Side-chain preferences of a minibinder against ribosomal protein L13

A tyrosine, set on a helix among arginines and lysines, was the most distinctive residue of the site studied on the bacterial 50S ribosomal protein L13. Variants of a 65-residue minibinder were compared against this target. All structures and effects on binding described here came from computation, and none was measured.

The target sequence was: MKLAKLKAMNKDTTIHTIDATDKKLGRLASEISTLLLGKNKPEFQKHIATAIKVQIVNASQLSIDQKKLKEKEYVRYTGYPGGLRKEPLEHLVKRHGYSEALRRAVYGMLPSNKLRAVRMKNLFIEE

The starting binder sequence was: PDFSGYSREELLRMRETYEDNLGFMRRFASPDYLKDASPEEVAMVKQVLAEFKAEYDALLAVLAQ

This is the structural model for those sequences.
Amino acid sequence: MKLAKLKAMNKDTTIHTIDATDKKLGRLASEISTLLLGKNKPEFQKHIATAIKVQIVNASQLSIDQKKLKEKEYVRYTGYPGGLRKEPLEHLVKRHGYSEALRRAVYGMLPSNKLRAVRMKNLFIEE
Amino acid sequence: PDFSGYSREELLRMRETYEDNLGFMRRFASPDYLKDASPEEVAMVKQVLAEFKAEYDALLAVLAQ
């Protein structure tokens, strides 16, 4: 998988690969956000958000305790007007996998500006 | 993106990755997530989604050959 993604990207692209095994959801999401924002790169690369990509492997091996799985609630959109619902993290994971939980965590940590969508496009997660 | 040089097995794995990320981007492009977004962010979300979809369609075209 890594080779296919690498060859399709810009020639100056920096790719960070992280194994999610035994990492906690919030800590991993914070680490991903730091990388996507380019904090450890020259100011020029921070300005060009398409230069940094993050690949997560083994997302299904995230460390999430059972209490958090059952008690943490997430918004679920039903497609109807006013169709906002809450669901436990455990249901979110069953419907969309661990990748959705991680993407939602990262999305909430990134600044709300026009670059957020570009940064989220650069996040690739494998279960 | 240049999809030449990949085996069919690699391209099929890339397709799965693209489909997963497209699903996510469509969910987060919903009005509920964008209702408080600036016009600039809304425009960028739509642009990024369109660009990613075009890349996916190009990958599918290669797989159809």

In the starting model, the binder's first helix laid Phe24, Met25, Arg27 and Phe28 against helical target residues between His96 and Lys121. Tyr33, in the following loop, met the target's distinctive tyrosine, Tyr107. The second helix, including Glu41, Met44 and Val48, ran along the target from Ser112 to Lys121. Each trial made one substitution in the best binder so far, termed the reference, and was judged against it.

Predicted binding with aspartate in place of Phe24 was far weaker. The phenylalanine had packed against target Arg103 and Met120, and the variant could not be placed on the target with confidence. Although aspartate might pair with an arginine, a short, charged side chain was probably poor cover for the methionine and the arginine's aliphatic stem.

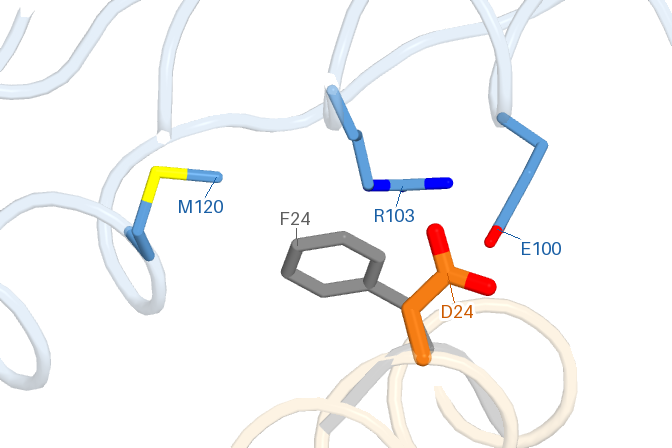
Aspartate (orange) in place of Phe24 (gray), overlaid on the reference pose, with target Glu100, Arg103 and Met120 in blue. Throughout, dashed lines are the polar contacts of just the one model drawn; the text follows the consensus of the predictions, so the two can differ.

Binding was next examined with glutamate in place of Arg13, and the computed result was a large loss. This first-helix arginine had only grazed target Met1, yet no reliable complex emerged without it. So marginal a contact did not explain the result.

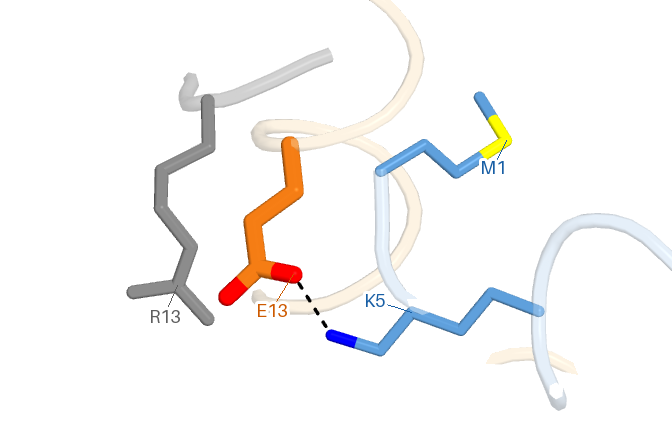
Glutamate in place of Arg13, with target Met1 and Lys5.

Glutamate in place of Arg27 was predicted to make a much poorer binder. The arginine had rested on target His96 and formed a salt bridge with Glu100, whereas the variant had no well-defined position. Reversing the charge presumably turned attraction to Glu100 into repulsion.

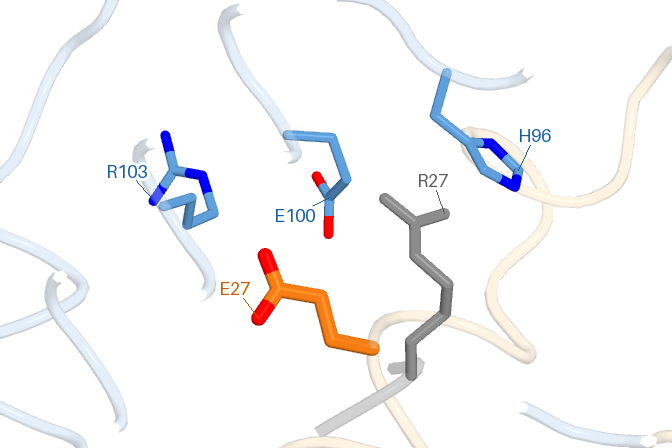
Glutamate in place of Arg27, with target His96, Glu100 and Arg103.

With tryptophan in place of Arg13, modelled binding was far weaker. The arginine's faint contact with target Met1 again offered no explanation, and the variant's placement was uncertain. Since both an acid and an aromatic fared badly, the arginine may have mattered to the binder's own helix.

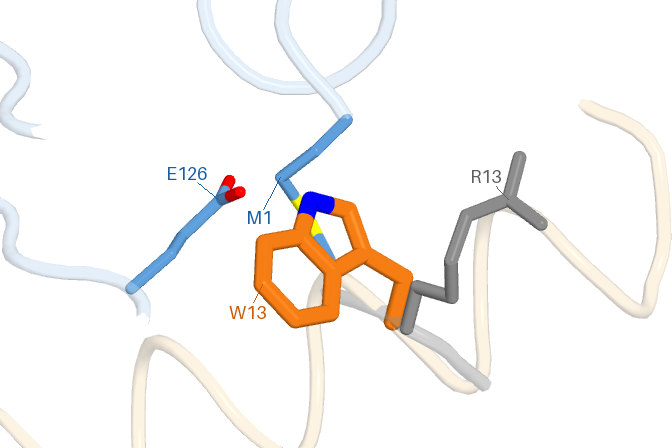
Tryptophan in place of Arg13, overlaid on the reference pose, with target Met1 and Glu126.

For isoleucine in place of Pro1, the calculation returned a loss relative to the reference. The proline, at the binder's amino terminus, had merely brushed target Ala8. The variant gave no dependable pose, and the contacts left the cause open.

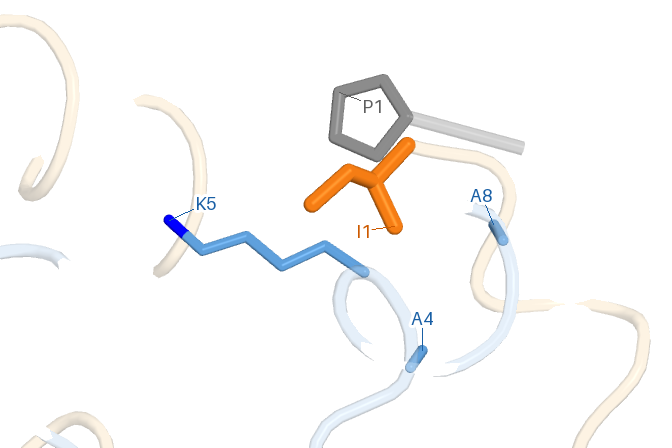
Isoleucine in place of Pro1, with target Ala4, Lys5 and Ala8.

Histidine in place of Arg27 was expected to give a far worse binder. No convincing arrangement replaced the one in which arginine had engaged target His96 and Glu100. Histidine is shorter and mostly uncharged at neutral pH, so it probably could not sustain the salt bridge.

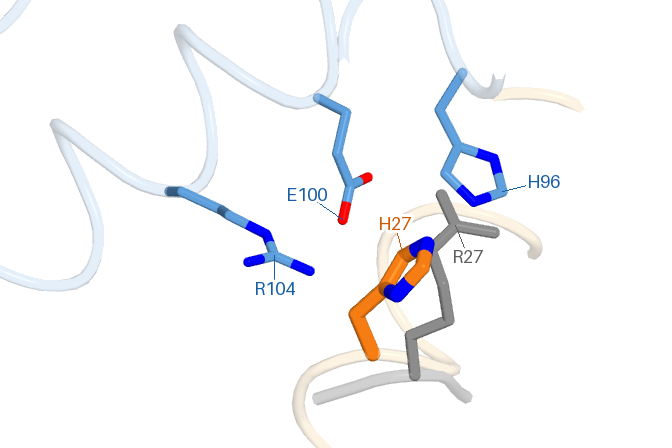
Histidine in place of Arg27, overlaid on the reference pose, with target His96, Glu100 and Arg104.

Predicted binding with phenylalanine in place of Tyr33 was stronger, and this variant became the reference. The loop tyrosine had packed against target Tyr107, whereas the phenylalanine kept no persistent contact with the target. Removing the hydroxyl may have changed how the loop settled, but the contacts did not account for the gain.

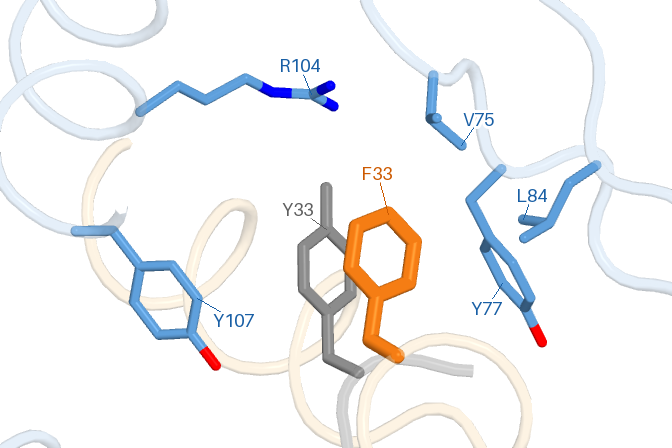
Phenylalanine in place of Tyr33, with target Val75, Tyr77, Leu84, Arg104 and Tyr107.

When leucine was examined in place of Phe28, the computed result was approximate parity with the reference, which was retained. The ring had lain against target Arg104 and Tyr107. Leucine kept only Tyr107, while binder Tyr18 gained a contact with target Phe124. A sizeable aliphatic side chain thus appeared adequate in this background.

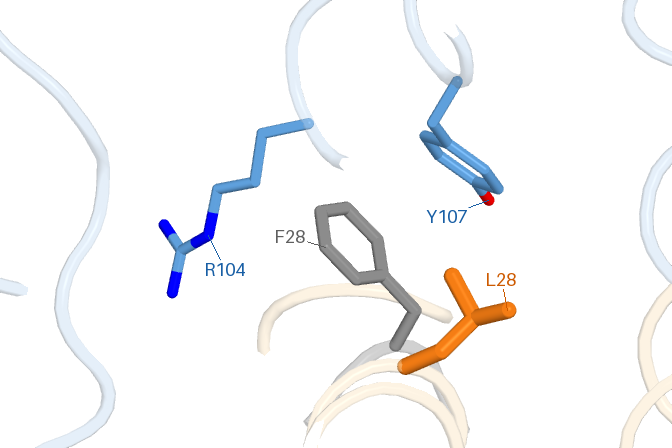
Leucine in place of Phe28, with target Arg104 and Tyr107.

Tryptophan in place of Phe24 was predicted to make a better binder and was carried forward with Phe33. In the preceding reference, Phe24 had touched target Glu100, Arg103, Arg104, Tyr107 and Met120. Tryptophan kept Arg103 and Met120 and reached Lys121 as the binder shifted. Binder Phe28 gained packing against target Arg103, and Glu41 against Arg116, while binder Thr17 left target Phe124 and Asn21 lost its hydrogen bond and packing with Arg103. The broad indole plausibly suited a methionine flanked by long cationic side chains, although its effect could not be separated from the shift.

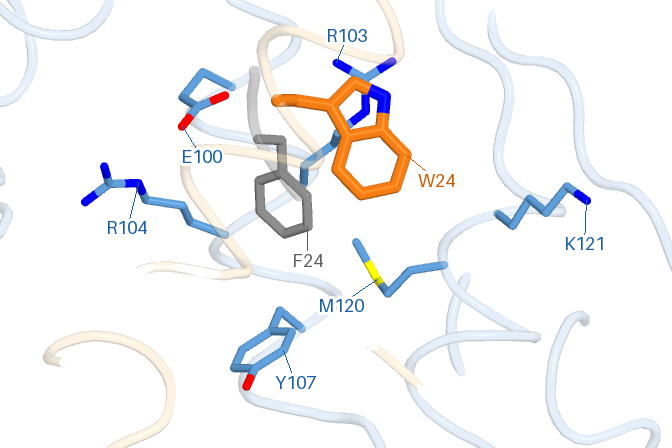
Tryptophan in place of Phe24, with target Glu100, Arg103, Arg104, Tyr107, Met120 and Lys121.

With methionine in place of Phe33, modelled binding was stronger, and the variant, which kept Trp24, became the reference. In the shifted pose, Phe33 had rested against target Tyr77 and Tyr107. Methionine gave up Tyr77 but stayed against Tyr107 and added a hydrogen bond to it from the binder's backbone. Its flexibility may have let the loop approach more favorably than a rigid ring allowed.

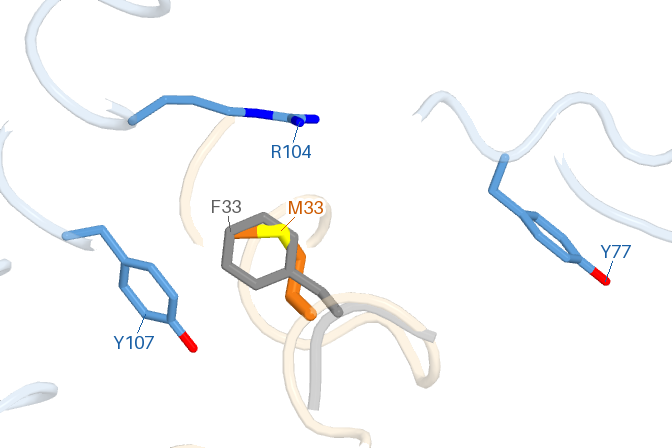
Methionine in place of Phe33, with target Tyr77, Arg104 and Tyr107.

Binding was then evaluated with serine in place of Arg27, and the prediction was a large loss. The arginine had still held target His96 and Glu100, and without it the binder could not be reliably positioned. Serine, small and neutral, presumably lacked both the reach and the charge required.

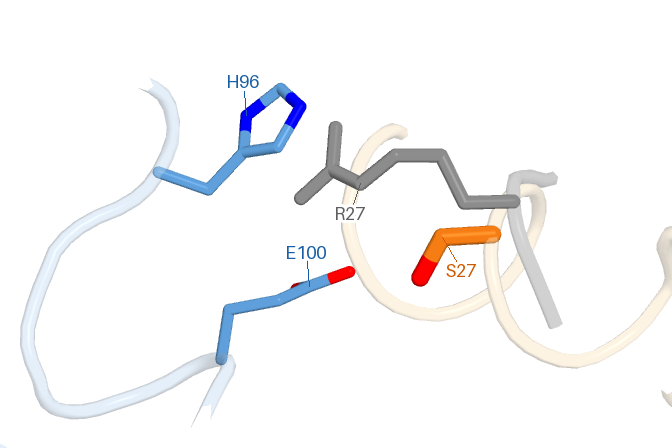
Serine in place of Arg27, overlaid on the reference pose, with target His96 and Glu100.

Glutamine in place of Phe28 was expected to give a worse binder. The ring had by now been nestled among target Arg103, Arg104, Tyr107 and Met120, whereas glutamine only skimmed Tyr107. The binder moved, so that its Trp24 lost target Lys121 and its Met33 lost Tyr107. New contacts from binder Pro1 and Tyr6 to target Met9 and Lys7, respectively, apparently did not compensate for exchanging a hydrophobic ring for a polar amide.

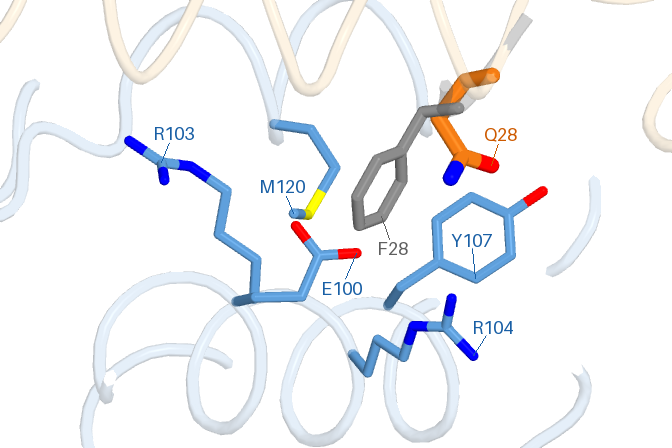
Glutamine in place of Phe28, with target Glu100, Arg103, Arg104, Tyr107 and Met120.

Computed binding with glutamate in place of Met25 was far weaker. The methionine had lain against target Lys121, and the variant yielded no trustworthy complex. An acid beside a lysine might seem favorable, but the result suggested that this position depended on nonpolar packing, perhaps along the lysine's hydrocarbon stem.

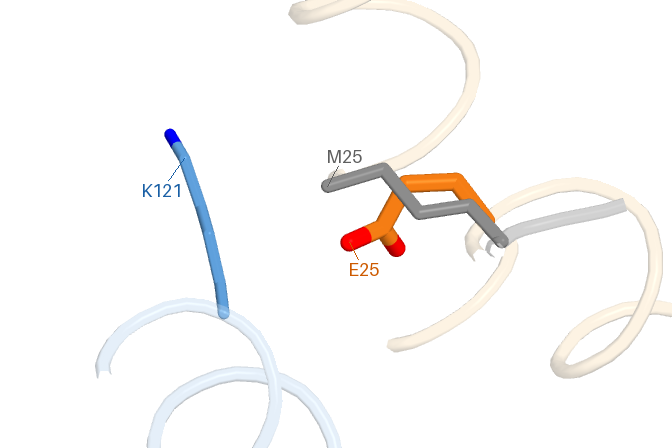
Glutamate in place of Met25, overlaid on the reference pose, with target Lys121.

For phenylalanine in place of Trp24, the predicted result was a loss relative to the reference. The smaller ring kept target Arg103 and Met120 but traded Lys121 for Arg104 and Tyr107. As the pose changed, binder Phe28 lost target Arg103 and Met120, and Met33 lost its backbone hydrogen bond, although binder Tyr6 and Thr17 gained target Lys7 and Phe124. The preference for tryptophan therefore held with either phenylalanine or methionine at position 33.

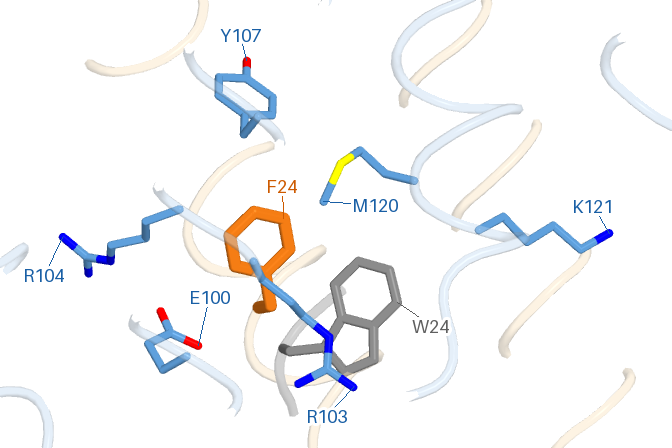
Phenylalanine in place of Trp24, with target Glu100, Arg103, Arg104, Tyr107, Met120 and Lys121.

Threonine in place of Phe28 was modelled as a poorer binder. It retained none of the ring's contacts, and the binder repositioned. Binder Asp20 gained a salt bridge with target Arg103, Trp24 exchanged target Lys121 for Glu100 and Arg104, and Glu41 lost packing against target Ser112 and Arg116. Threonine was probably too small and polar to fill the space, and its beta branching is generally unfavorable in helices.

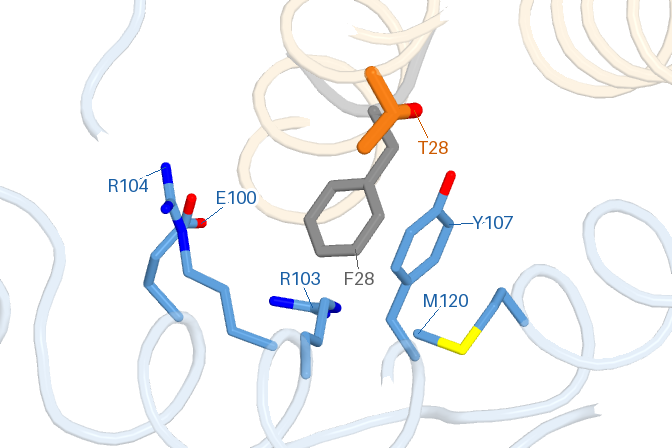
Threonine in place of Phe28, with target Glu100, Arg103, Arg104, Tyr107 and Met120.

Predicted binding with serine in place of Asp32 was about the same, and the aspartate was kept. This loop residue had leaned on Leu84, in a target strand. Serine made only glancing contact with target Val75, Tyr77 and Leu84, while binder Met33 gained Arg104 as a partner. The negative charge at position 32 thus seemed dispensable.

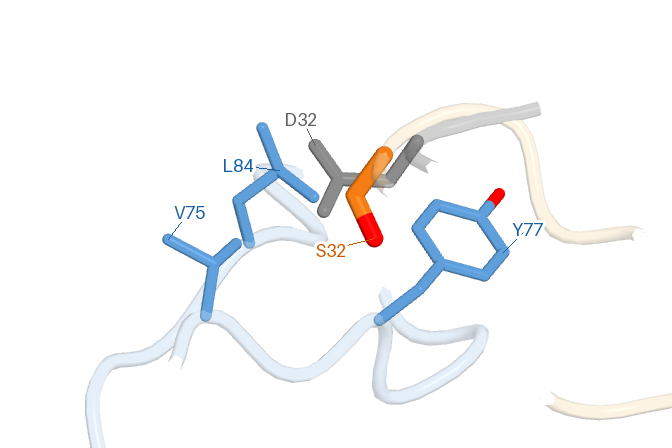
Serine in place of Asp32, with target Val75, Tyr77 and Leu84.

When phenylalanine was examined in place of Met44, the computed result was a large loss. This second-helix methionine had fitted against target Lys114 and Val118, and the variant found no clear binding position. Both side chains are hydrophobic, so the ring's bulk and rigidity were the likelier difficulty.

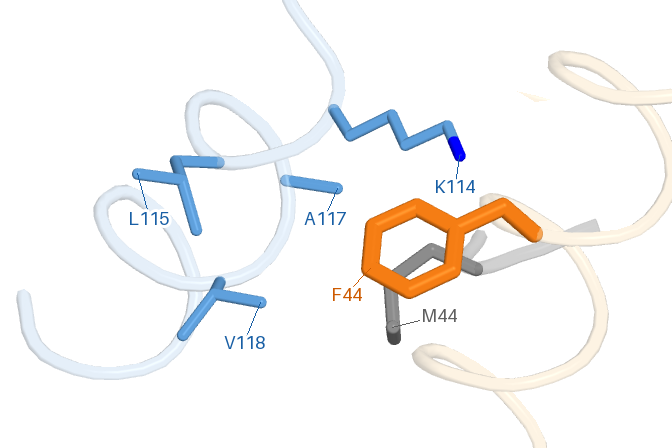
Phenylalanine in place of Met44, with target Lys114, Leu115, Ala117 and Val118.

Leucine in place of Ala37 was predicted to make a far worse binder. The loop alanine had scarcely reached target Ser112, and the variant's pose was unresolved. Leucine may have crowded the loop or the target, although this light contact did not establish a cause.

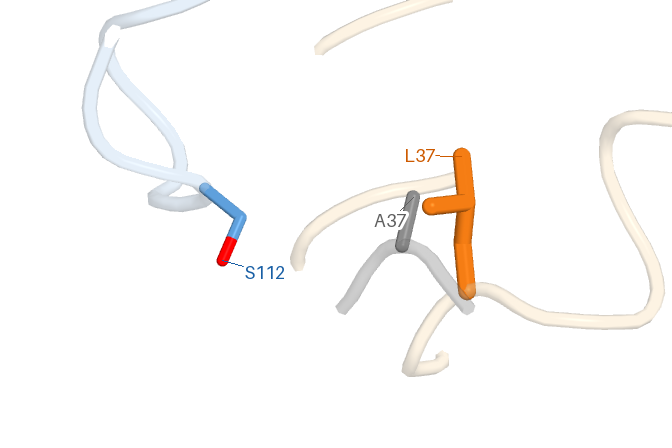
Leucine in place of Ala37, with target Ser112.

With aspartate in place of Phe28, modelled binding was far weaker. The ring's packing against target Arg103, Arg104, Tyr107 and Met120 had no credible replacement, as the variant could not be placed reliably. Despite the nearby arginines, the position seemed to need hydrophobic bulk: leucine had been tolerated, polar residues fared worse, and the acid fared worst.

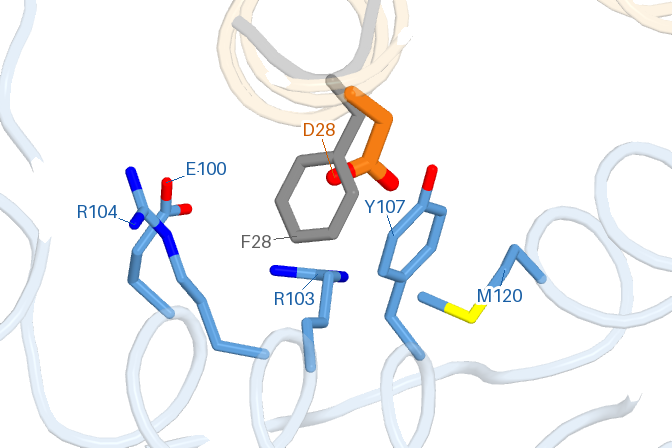
Aspartate in place of Phe28, overlaid on the reference pose, with target Glu100, Arg103, Arg104, Tyr107 and Met120.

The best design overall carried tryptophan in place of Phe24 and methionine in place of Tyr33. Its predicted binding was far better than that of the starting binder, and its interface was modelled with confidence.

Its sequence was: PDFSGYSREELLRMRETYEDNLGWMRRFASPDMLKDASPEEVAMVKQVLAEFKAEYDALLAVLAQ

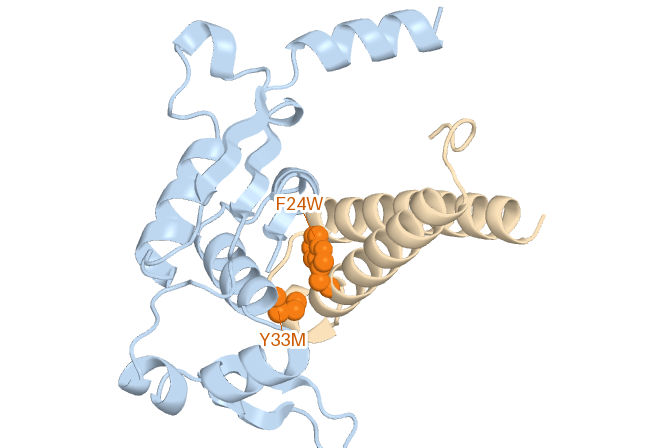
The whole final complex, with the target pale blue, the binder pale orange, and the substituted Trp24 and Met33 side chains as orange spheres.

Taken together, the predictions favored a binder that met this largely basic site with hydrophobic side chains and a few well-placed charges. On the first helix, they favored tryptophan at 24 against target Arg103, Met120 and Lys121, methionine at 25 against Lys121, arginine at 27 paired with Glu100, and a large nonpolar residue at 28 beside Tyr107. In the loop, methionine was preferred at 33, where it packed and hydrogen-bonded with target Tyr107, while position 32 accepted aspartate or serine. On the second helix, flexible Met44 suited target Lys114 and Val118. Binder Glu41, with its hydrogen bond to target Ser112 and salt bridge to Arg116, and Val48, against Lys121, completed the interface but were never varied.

The predictions argued against acids at binder positions 24, 25 and 28, even beside the target's positive charges, and against polar residues at 28, loss of the long cation at 27, phenylalanine at 44 and leucine at 37. They also favored keeping Pro1 and Arg13, a reminder that a residue with little contact was not necessarily free to change.